Mutating a minibinder against an archaeal nucleoside diphosphate kinase

The target is nucleoside diphosphate kinase from unclassified Candidatus Nanohaloarchaea.

Target sequence: MSNNVEQVERTFVAVKPDAVKRGLVGEITKRFEDAGFKICGMKMVQATDQLLEQHYEEHVDKPFYEGLADYMKEGPIVGMVLEGVHAAENIRKIVGDTSAKDAHPSTIRGQYGHMSMDYADEAGRLYKNLVHASEPGEQEREIEIWFEEKELHDYQTAHEEETR

Starting binder sequence: GELEWTQSDFSRFAHANPDEQRAIVEQAKRDLRQAIQADEGQPLSGMEERRFARYQRKLAELEAAQNLAEARRVLASINDH

Backbone model:
């Protein structure tokens, strides 16, 4: 391995139920692979209360938690573990700003959405934003919550020497 | 934490005039500084430690914001679930 392994890391992404229902799994996955990230694990899951209580442990006592949990259980989620240089930071840049209205049109959220939190509030419905990507510093915990070690794979892509 | 805006907080921000929006941003900075100060030097749980580090990053981003649009994006990112 010729790369500086301290800068190569893994991060977690969840394609949320709204994106899965819209048939965006392939498009979203392609964006990460096009940028040179390696898929180390990928699975479709129906989130349980236990899983979401671990993932959102900081928020379980918040008044918005029930709505958030209901959203994440509306249908299956596609979880991914992606590996690359500064993966948590770079993957969040590809995903785009939290509100689709503010997200650059080249990002996932800006390309596939235009909704905003203020409009969702006024319309009386939950804001849904397609994809979750770990905040830097949270990725190791989130990977452990969603994936078992046997579901993660070490392999070498043909392009690593060029993209790392 | 207590800095997590709801959808209605973003609606209130969106309908505020620019002077009110600037004041809201400055209040968010003060709230972040206060939360960071309260945790500084304290024994923290794993969750508290991650939140502390996250709030430090968000405060730095918010202080670096050059306009209200950038500030709004940082505030929204605190609540990106």
């Amino acid at each position: 391995m010729s790369n500086n392994v301290e800068q190569v890391e893994r991060t977690f992404v969840a394609v949320k139920p709204d994106a899965v229902k819209r048939g965006l799994v392939g498009e979203i996955t392609k964006r990460f692979e096009d940028a040179g990230f390696k898929i180390c694990g990928m699975k479709m899951v129906q989130a349980t209360d236990q899983l979401l209580e671990q993932h959102y442990e900081e928020h379980v006592d918040k008044p918005f938690y029930e709505g958030l949990a209901d959203y994440m259980k509306e249908g299956p989620i596609v979880g991914m573990v992606l590996e690359g240089v500064h993966a948590a930071e770079n993957i969040r840049k590809i995903v785009g700003d939290t509100s689709a209205k503010d997200a650059h049109p080249s990002t996932i959220r800006g390309q596939y959405g235009h909704m905003s939190m203020d409009y969702a509030d006024e319309a009386g419905r939950l804001y849904k934003n397609l994809v979750h990507a770990s905040e830097p510093g949270e990725q190791e915990r989130e990977i452990e919550i969603w994936f078992e070690e046997k579901e993660l794979h070490d392999y070498q892509t043909a392009h690593e020497e060029e993209t790392r | 934490g207590e800095l997590e805006w709801t959808q209605s907080d973003f609606s209130r921000f969106a309908h505020a005039n620019p002077d009110e929006q600037r004041a809201i941003v400055e209040q968010a900075k003060r709230d972040l500084r206060q939360a960071i100060q309260a945790d500084e030097g304290q024994p923290l749980s794993g969750m508290e430690e991650r939140r502390f580090a996250r709030y430090q990053r968000k405060l730095a981003e918010l202080e670096a914001a050059q306009n209200l649009a950038e500030a709004r994006r940082v505030l929204a990112s605190i609540n990106d679930h």

All structures and binding effects described here are computed, not measured.

The first round makes R54->K and K58->M in the binder's helix 3, and the binder is then predicted to grip the target more loosely. R54 forms salt bridges with target E58 and E138, whereas the shorter lysine pairs with target E135. Methionine 58 escapes the like charge of target R92 but gives up its own bridge to E135. Either loss could be responsible, and the starting sequence remains the working design.

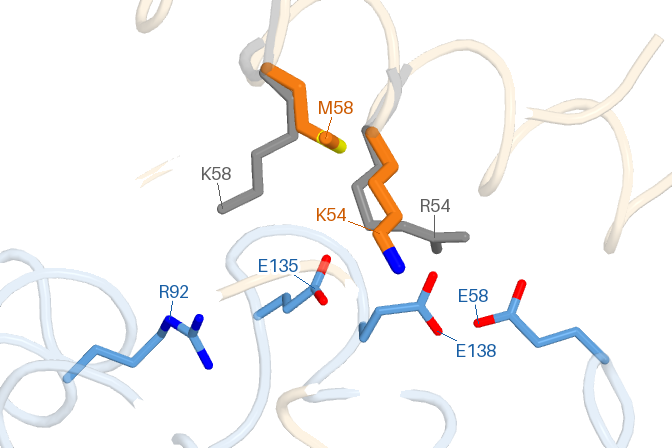
R54->K and K58->M near target E58, R92, E135 and E138, with old side chains gray, new ones orange and target residues blue. Only one of the repeated predictions is pictured each time, with dashes for its possible hydrogen bonds; a bond that most other predictions lack is treated as absent in the text.

Relative to the working design, M47->S in helix 3 with R73->N in helix 4 makes a poorer predicted binder. Serine still touches target E57 but no longer reaches E58, and asparagine replaces the salt bridge to target D97 with a hydrogen bond while losing contact with D102. Shorter side chains seem to cover these acidic patches less well. Neither mutation is kept.

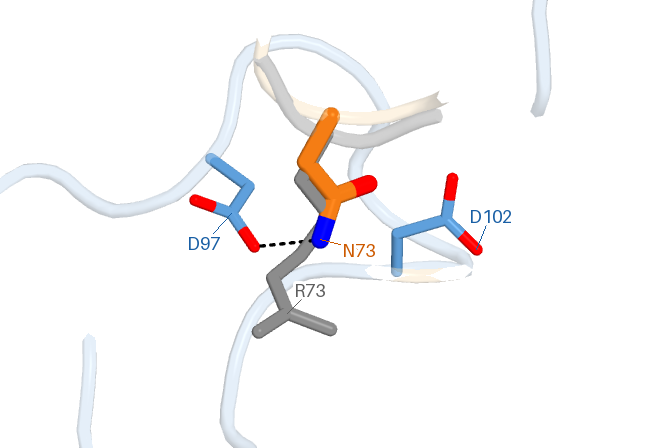
R73->N beside target D97 and D102.

With G1->Q at the N-terminus and R57->F in helix 3, affinity is expected to decrease. Binder position 1 has no lasting contact either way, so suspicion falls on position 57. Arginine there pairs with target E135 and hydrogen-bonds to the backbone of P136, and a phenyl ring can do neither. The pair is dropped.

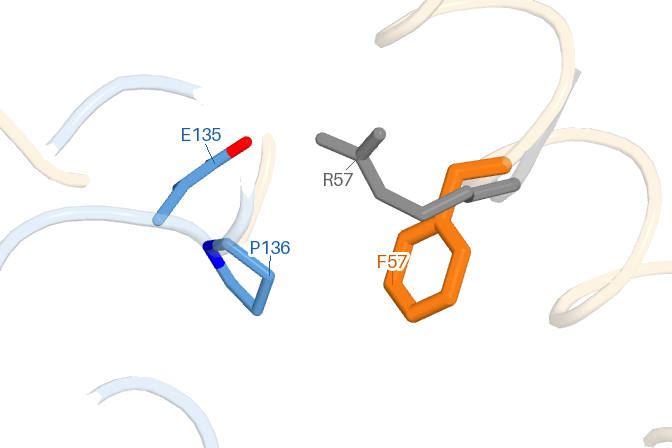
R57->F beside target E135 and P136.

After A23->R in helix 2 and H81->Y at the C-terminus, predicted binding improves. Binder position 23 stays off the interface. Tyrosine 81 sits where histidine did, against target Y56, H59, F64 and L68, and its larger ring may fill this mostly hydrophobic site better. Elsewhere, binder R72 gains a salt bridge to target D118, while binder E4 loses its contacts. Neither mutation can be credited alone, and both enter the working design.

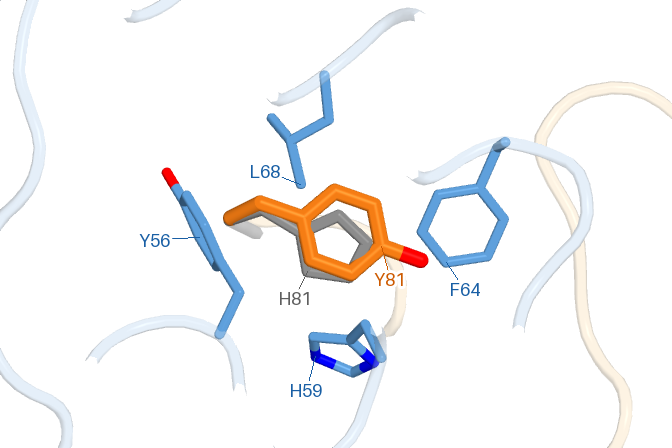
H81->Y among target Y56, H59, F64 and L68.

Combining Q7->L in helix 1 with Y81->F renders the binder less potent in the prediction. Phenylalanine preserves the contacts of tyrosine, but leucine has no amide to hydrogen-bond with the backbone of target R125 and Y127, as glutamine does. That makes position 7 the likelier cause. Both mutations are set aside.

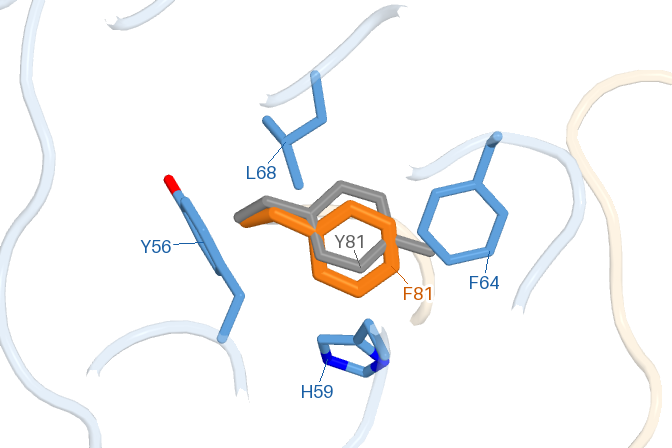
Y81->F among target Y56, H59, F64 and L68.

Once F10->L and R50->G are made, the modelled grip is about as tight as before. In helix 1, leucine rests against target M117, as phenylalanine does. In helix 3, glycine gives up arginine's contacts with target E57 and E138, but also removes a positive charge near target R141. These effects may offset each other, and binder E4 regains contacts too. The working design stays as it is.

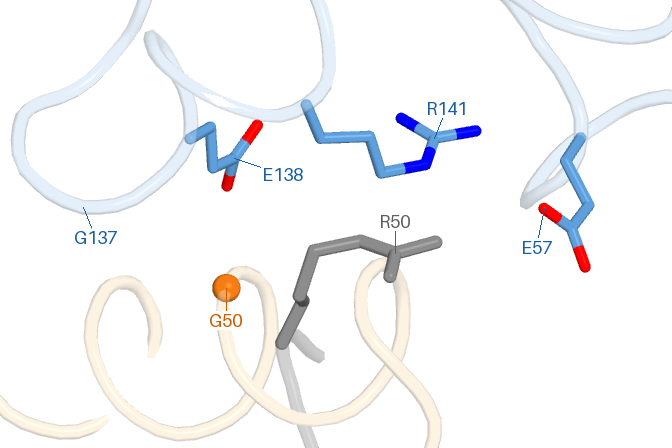
R50->G near target E57, G137, E138 and R141.

Compared with the working design, Q7->L alone gives a poorer predicted binder and is not kept. Leucine lies against target M117, A120, D121 and Y127, yet the hydrogen bonds to the backbone of R125 and Y127 are gone. This round isolates the mutation and suggests that broader packing cannot replace those polar bonds.

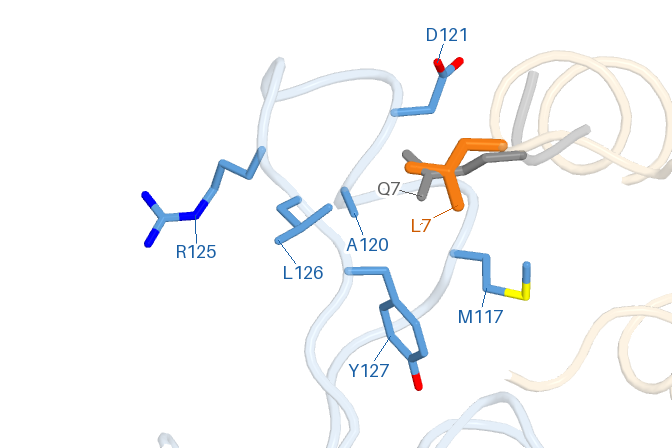
Q7->L near target M117, A120, D121, R125, L126 and Y127.

With A28->V in helix 2, affinity is expected to increase. Neither residue makes a lasting target contact, so there is no direct explanation. Elsewhere, binder Q7 gains a hydrogen bond to target D121 and binder A76 settles against target T98, while binder K58 and Y81 lose their bonds to target E135 and H132, respectively. Valine may adjust how the binder's helices fit together. It joins the working design.

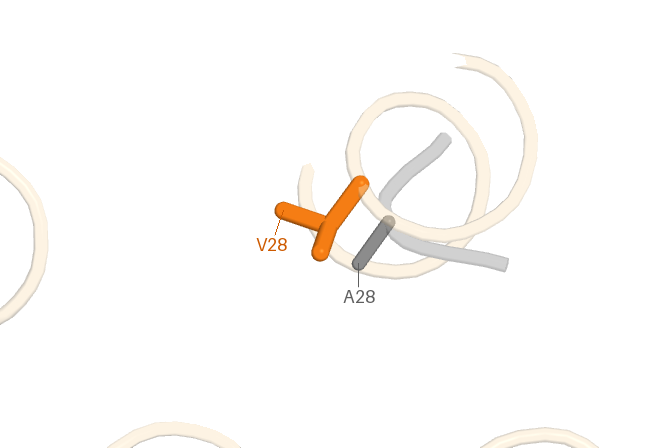
A28->V, with no target residue close enough to be drawn.

After Q7->W and K58->Y, computed binding is reduced. Tyrosine 58 offers a hydrogen bond to target E135 and removes a like charge near R92. Tryptophan 7, however, only leans on target M117 and D121, without glutamine's hydrogen bonds. As with leucine, that loss plausibly dominates, and the pair is discarded.

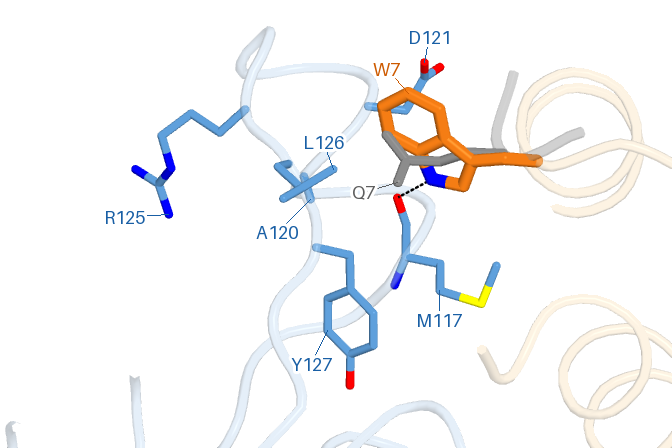
Q7->W near target M117, D121, R125 and Y127.

Together, R50->K and R57->P render the binder far less potent in the prediction. Lysine retains the salt bridge to target E57, but proline loses the one to target E135 and, lacking a backbone NH, may distort helix 3. Consistent with that, binder M47 and R51 on the same helix lose their target contacts. Neither mutation is kept.

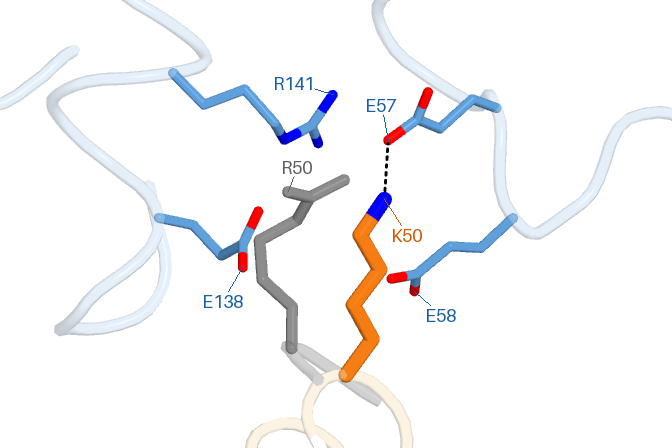
R50->K near target E57, E58, E138 and R141.

Once Y81->F is made alone, the binder is predicted to hold the target about as tightly as the working design does. The ring still meets target Y56, H59, F64 and L68, and the hydrogen bond to Y56 survives because it comes from the binder's backbone. The hydroxyl therefore appears dispensable, although the working design retains tyrosine.

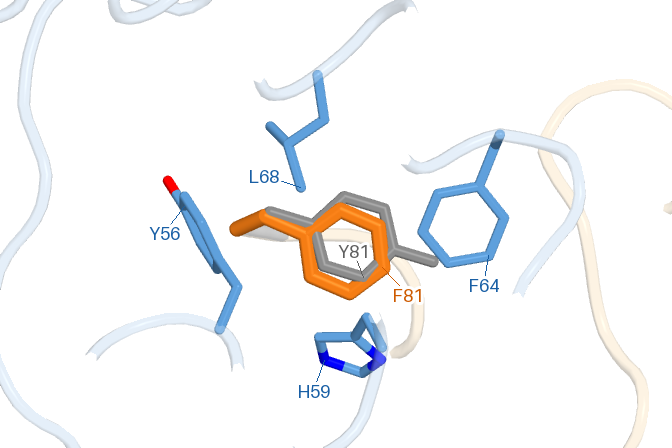
Y81->F beside target Y56, H59, F64 and L68.

Against the working design, S8->K in helix 1 with R72->V in helix 4 yields a weaker predicted binder. Lysine only grazes target D121, to which serine hydrogen-bonds. Valine, short and uncharged, forfeits arginine's salt bridges to target D102 and D118. Both mutations remove polar links to aspartates, so either could matter, and both are dropped.

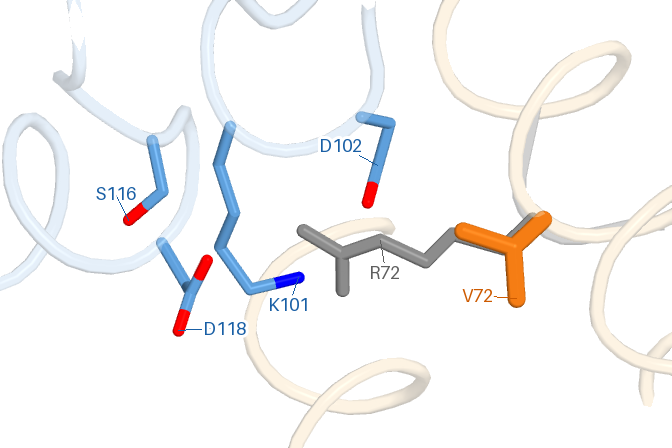
R72->V near target K101, D102, S116 and D118.

With R72->K and R73->K, affinity is expected to stay put. The lysines maintain the salt bridges to target D102 and D97, respectively, although position 72 no longer reaches target D118. Positive charge on a long side chain seems to be the main need here, and either basic residue supplies it. The working design keeps its arginines.

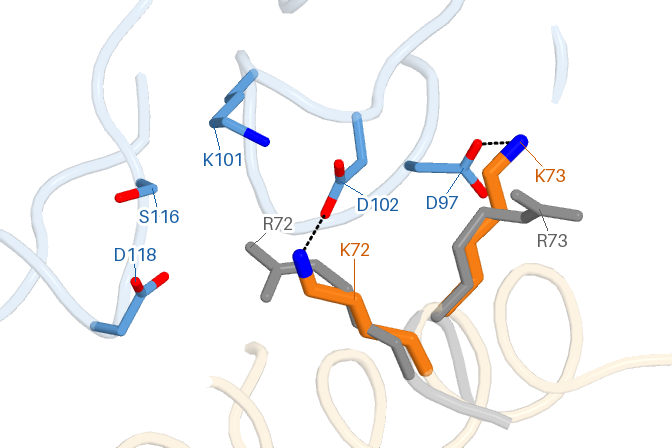
R72->K and R73->K near target D97, K101, D102 and D118.

After S77->Y in helix 4, predicted binding falls sharply. Serine only brushes target T98, whereas tyrosine lies against target R92, and binder Q7 and F10 lose contacts over in helix 1. Other contacts appear, so these changes do not readily explain so large a drop. The ring may be too bulky for the space, and serine stays.

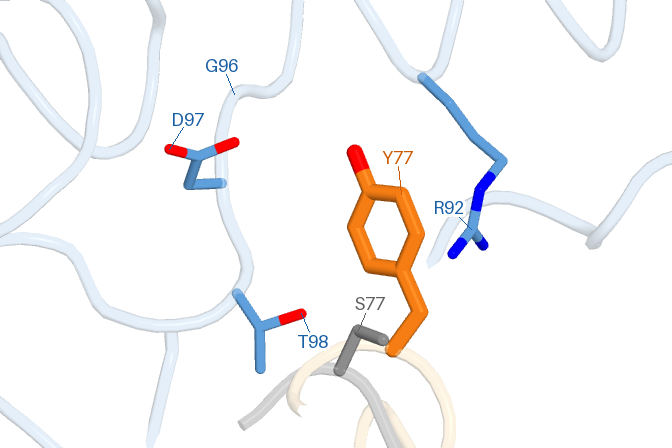
S77->Y near target R92, G96, D97 and T98.

Introducing S11->F in helix 1 and R54->F in helix 3 renders the modelled binder far less potent. Both rings touch the target, but position 11 loses its hydrogen bond to target D121, and position 54 its salt bridges to target E58 and E138. Covering carboxylates with nonpolar rings probably strips away water without supplying a polar partner. The pair is rejected.

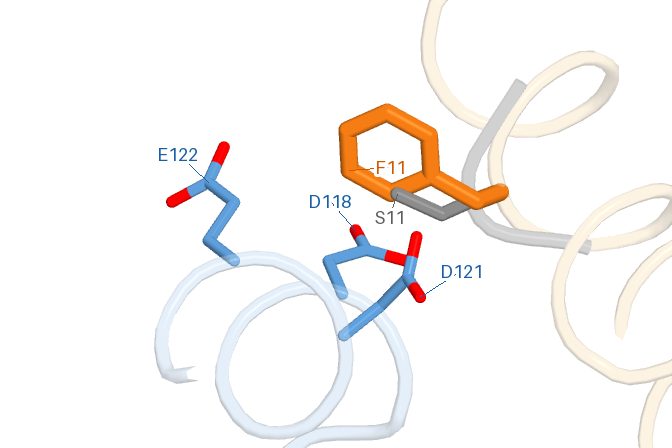
S11->F beside target D118, D121 and E122.

Once R50->K and D80->E are made, the predicted grip is far looser. Lysine 50 still finds acidic partners in target E58 and E138. In the binder's C-terminal loop, glutamate 80 keeps the salt bridge to target R109 and adds one to R92, but loses aspartate's hydrogen bonds to target T98 and N129 and approaches the like charge of E135. Its extra length may spoil the fit, though this round does not isolate it. Neither mutation is kept.

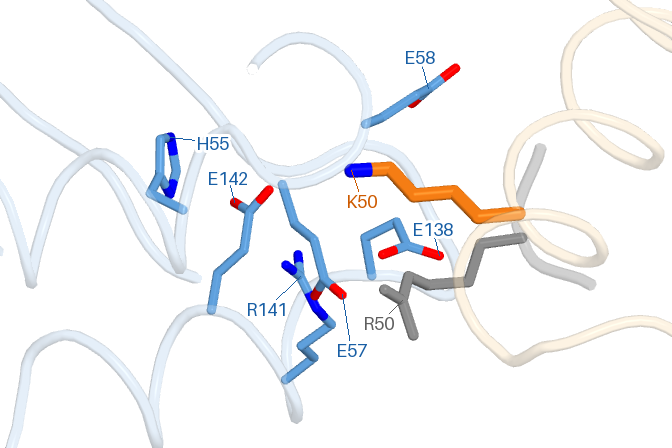
R50->K among target E57, E58, E138 and R141.

Relative to the working design, D80->A makes a poorer predicted binder and is discarded. Alanine cannot pair with target R109 or hydrogen-bond through its side chain to T98 and N129. A new bond from its backbone to target H59 apparently fails to compensate.

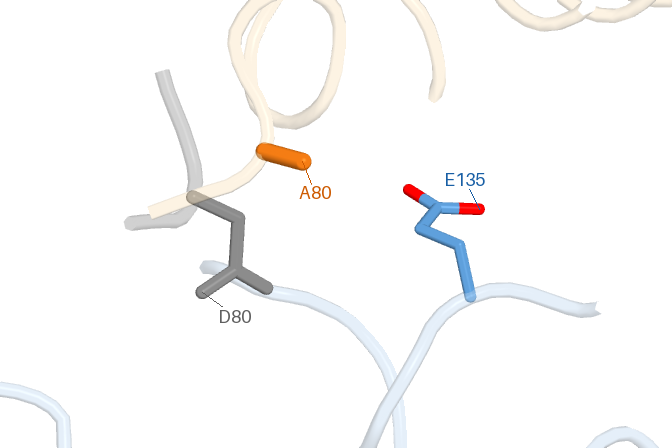
D80->A near target E135, with the old binder laid onto the new pose.

With D80->Q, affinity is expected to decrease. Glutamine is polar, but longer than aspartate and uncharged, and it merely skims target H59, R92 and E135 instead of engaging T98, R109 and N129. Taken together, the variants suggest that this site needs both negative charge and short reach, and aspartate stays.

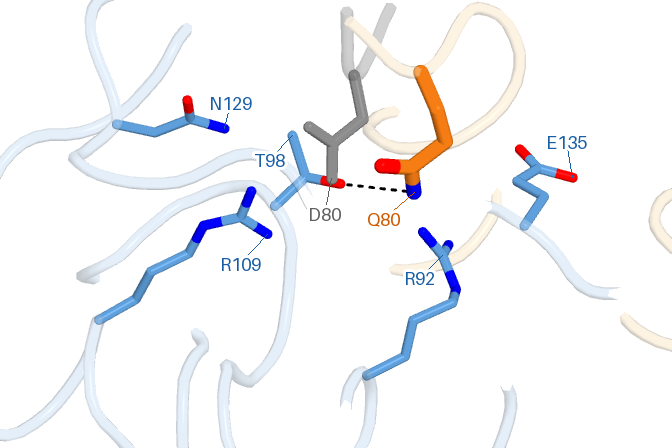
D80->Q near target R92, T98, R109, N129 and E135.

The best design carries A23->R, A28->V and H81->Y. It is predicted to bind far better than the starting sequence, with a confidently modelled interface.

Final binder sequence: GELEWTQSDFSRFAHANPDEQRRIVEQVKRDLRQAIQADEGQPLSGMEERRFARYQRKLAELEAAQNLAEARRVLASINDY

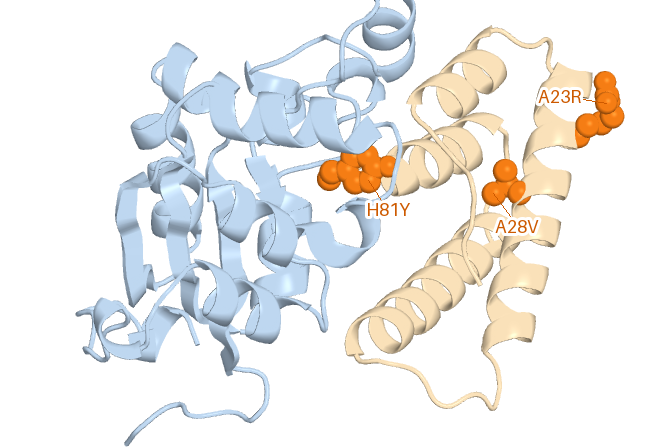
The final complex, with the target pale blue, the binder pale orange and side chains that differ from the start as orange spheres.

For this target, the predictions favor a largely polar interface with an aromatic anchor. At binder position 81, tyrosine or phenylalanine suits the site formed by target Y56, H59, F64 and L68. Next to it, position 80 does best with aspartate, facing target T98, R109 and N129. In helix 1, glutamine 7 is favored for bonding to the target backbone, and small polar residues at 8 and 11 appear to suit target D121.

Basic side chains are favored opposite the target's acidic patches: arginine at binder positions 54 and 57, and arginine or lysine at 72 and 73, although this evidence comes from paired mutations. Positions 10 and 50 look more tolerant, and valine at 28 helps from outside the interface. The predictions argue against trading hydrogen bonds or salt bridges for hydrophobic bulk, placing a large ring at position 77, lengthening the side chain at 80, or putting proline into helix 3.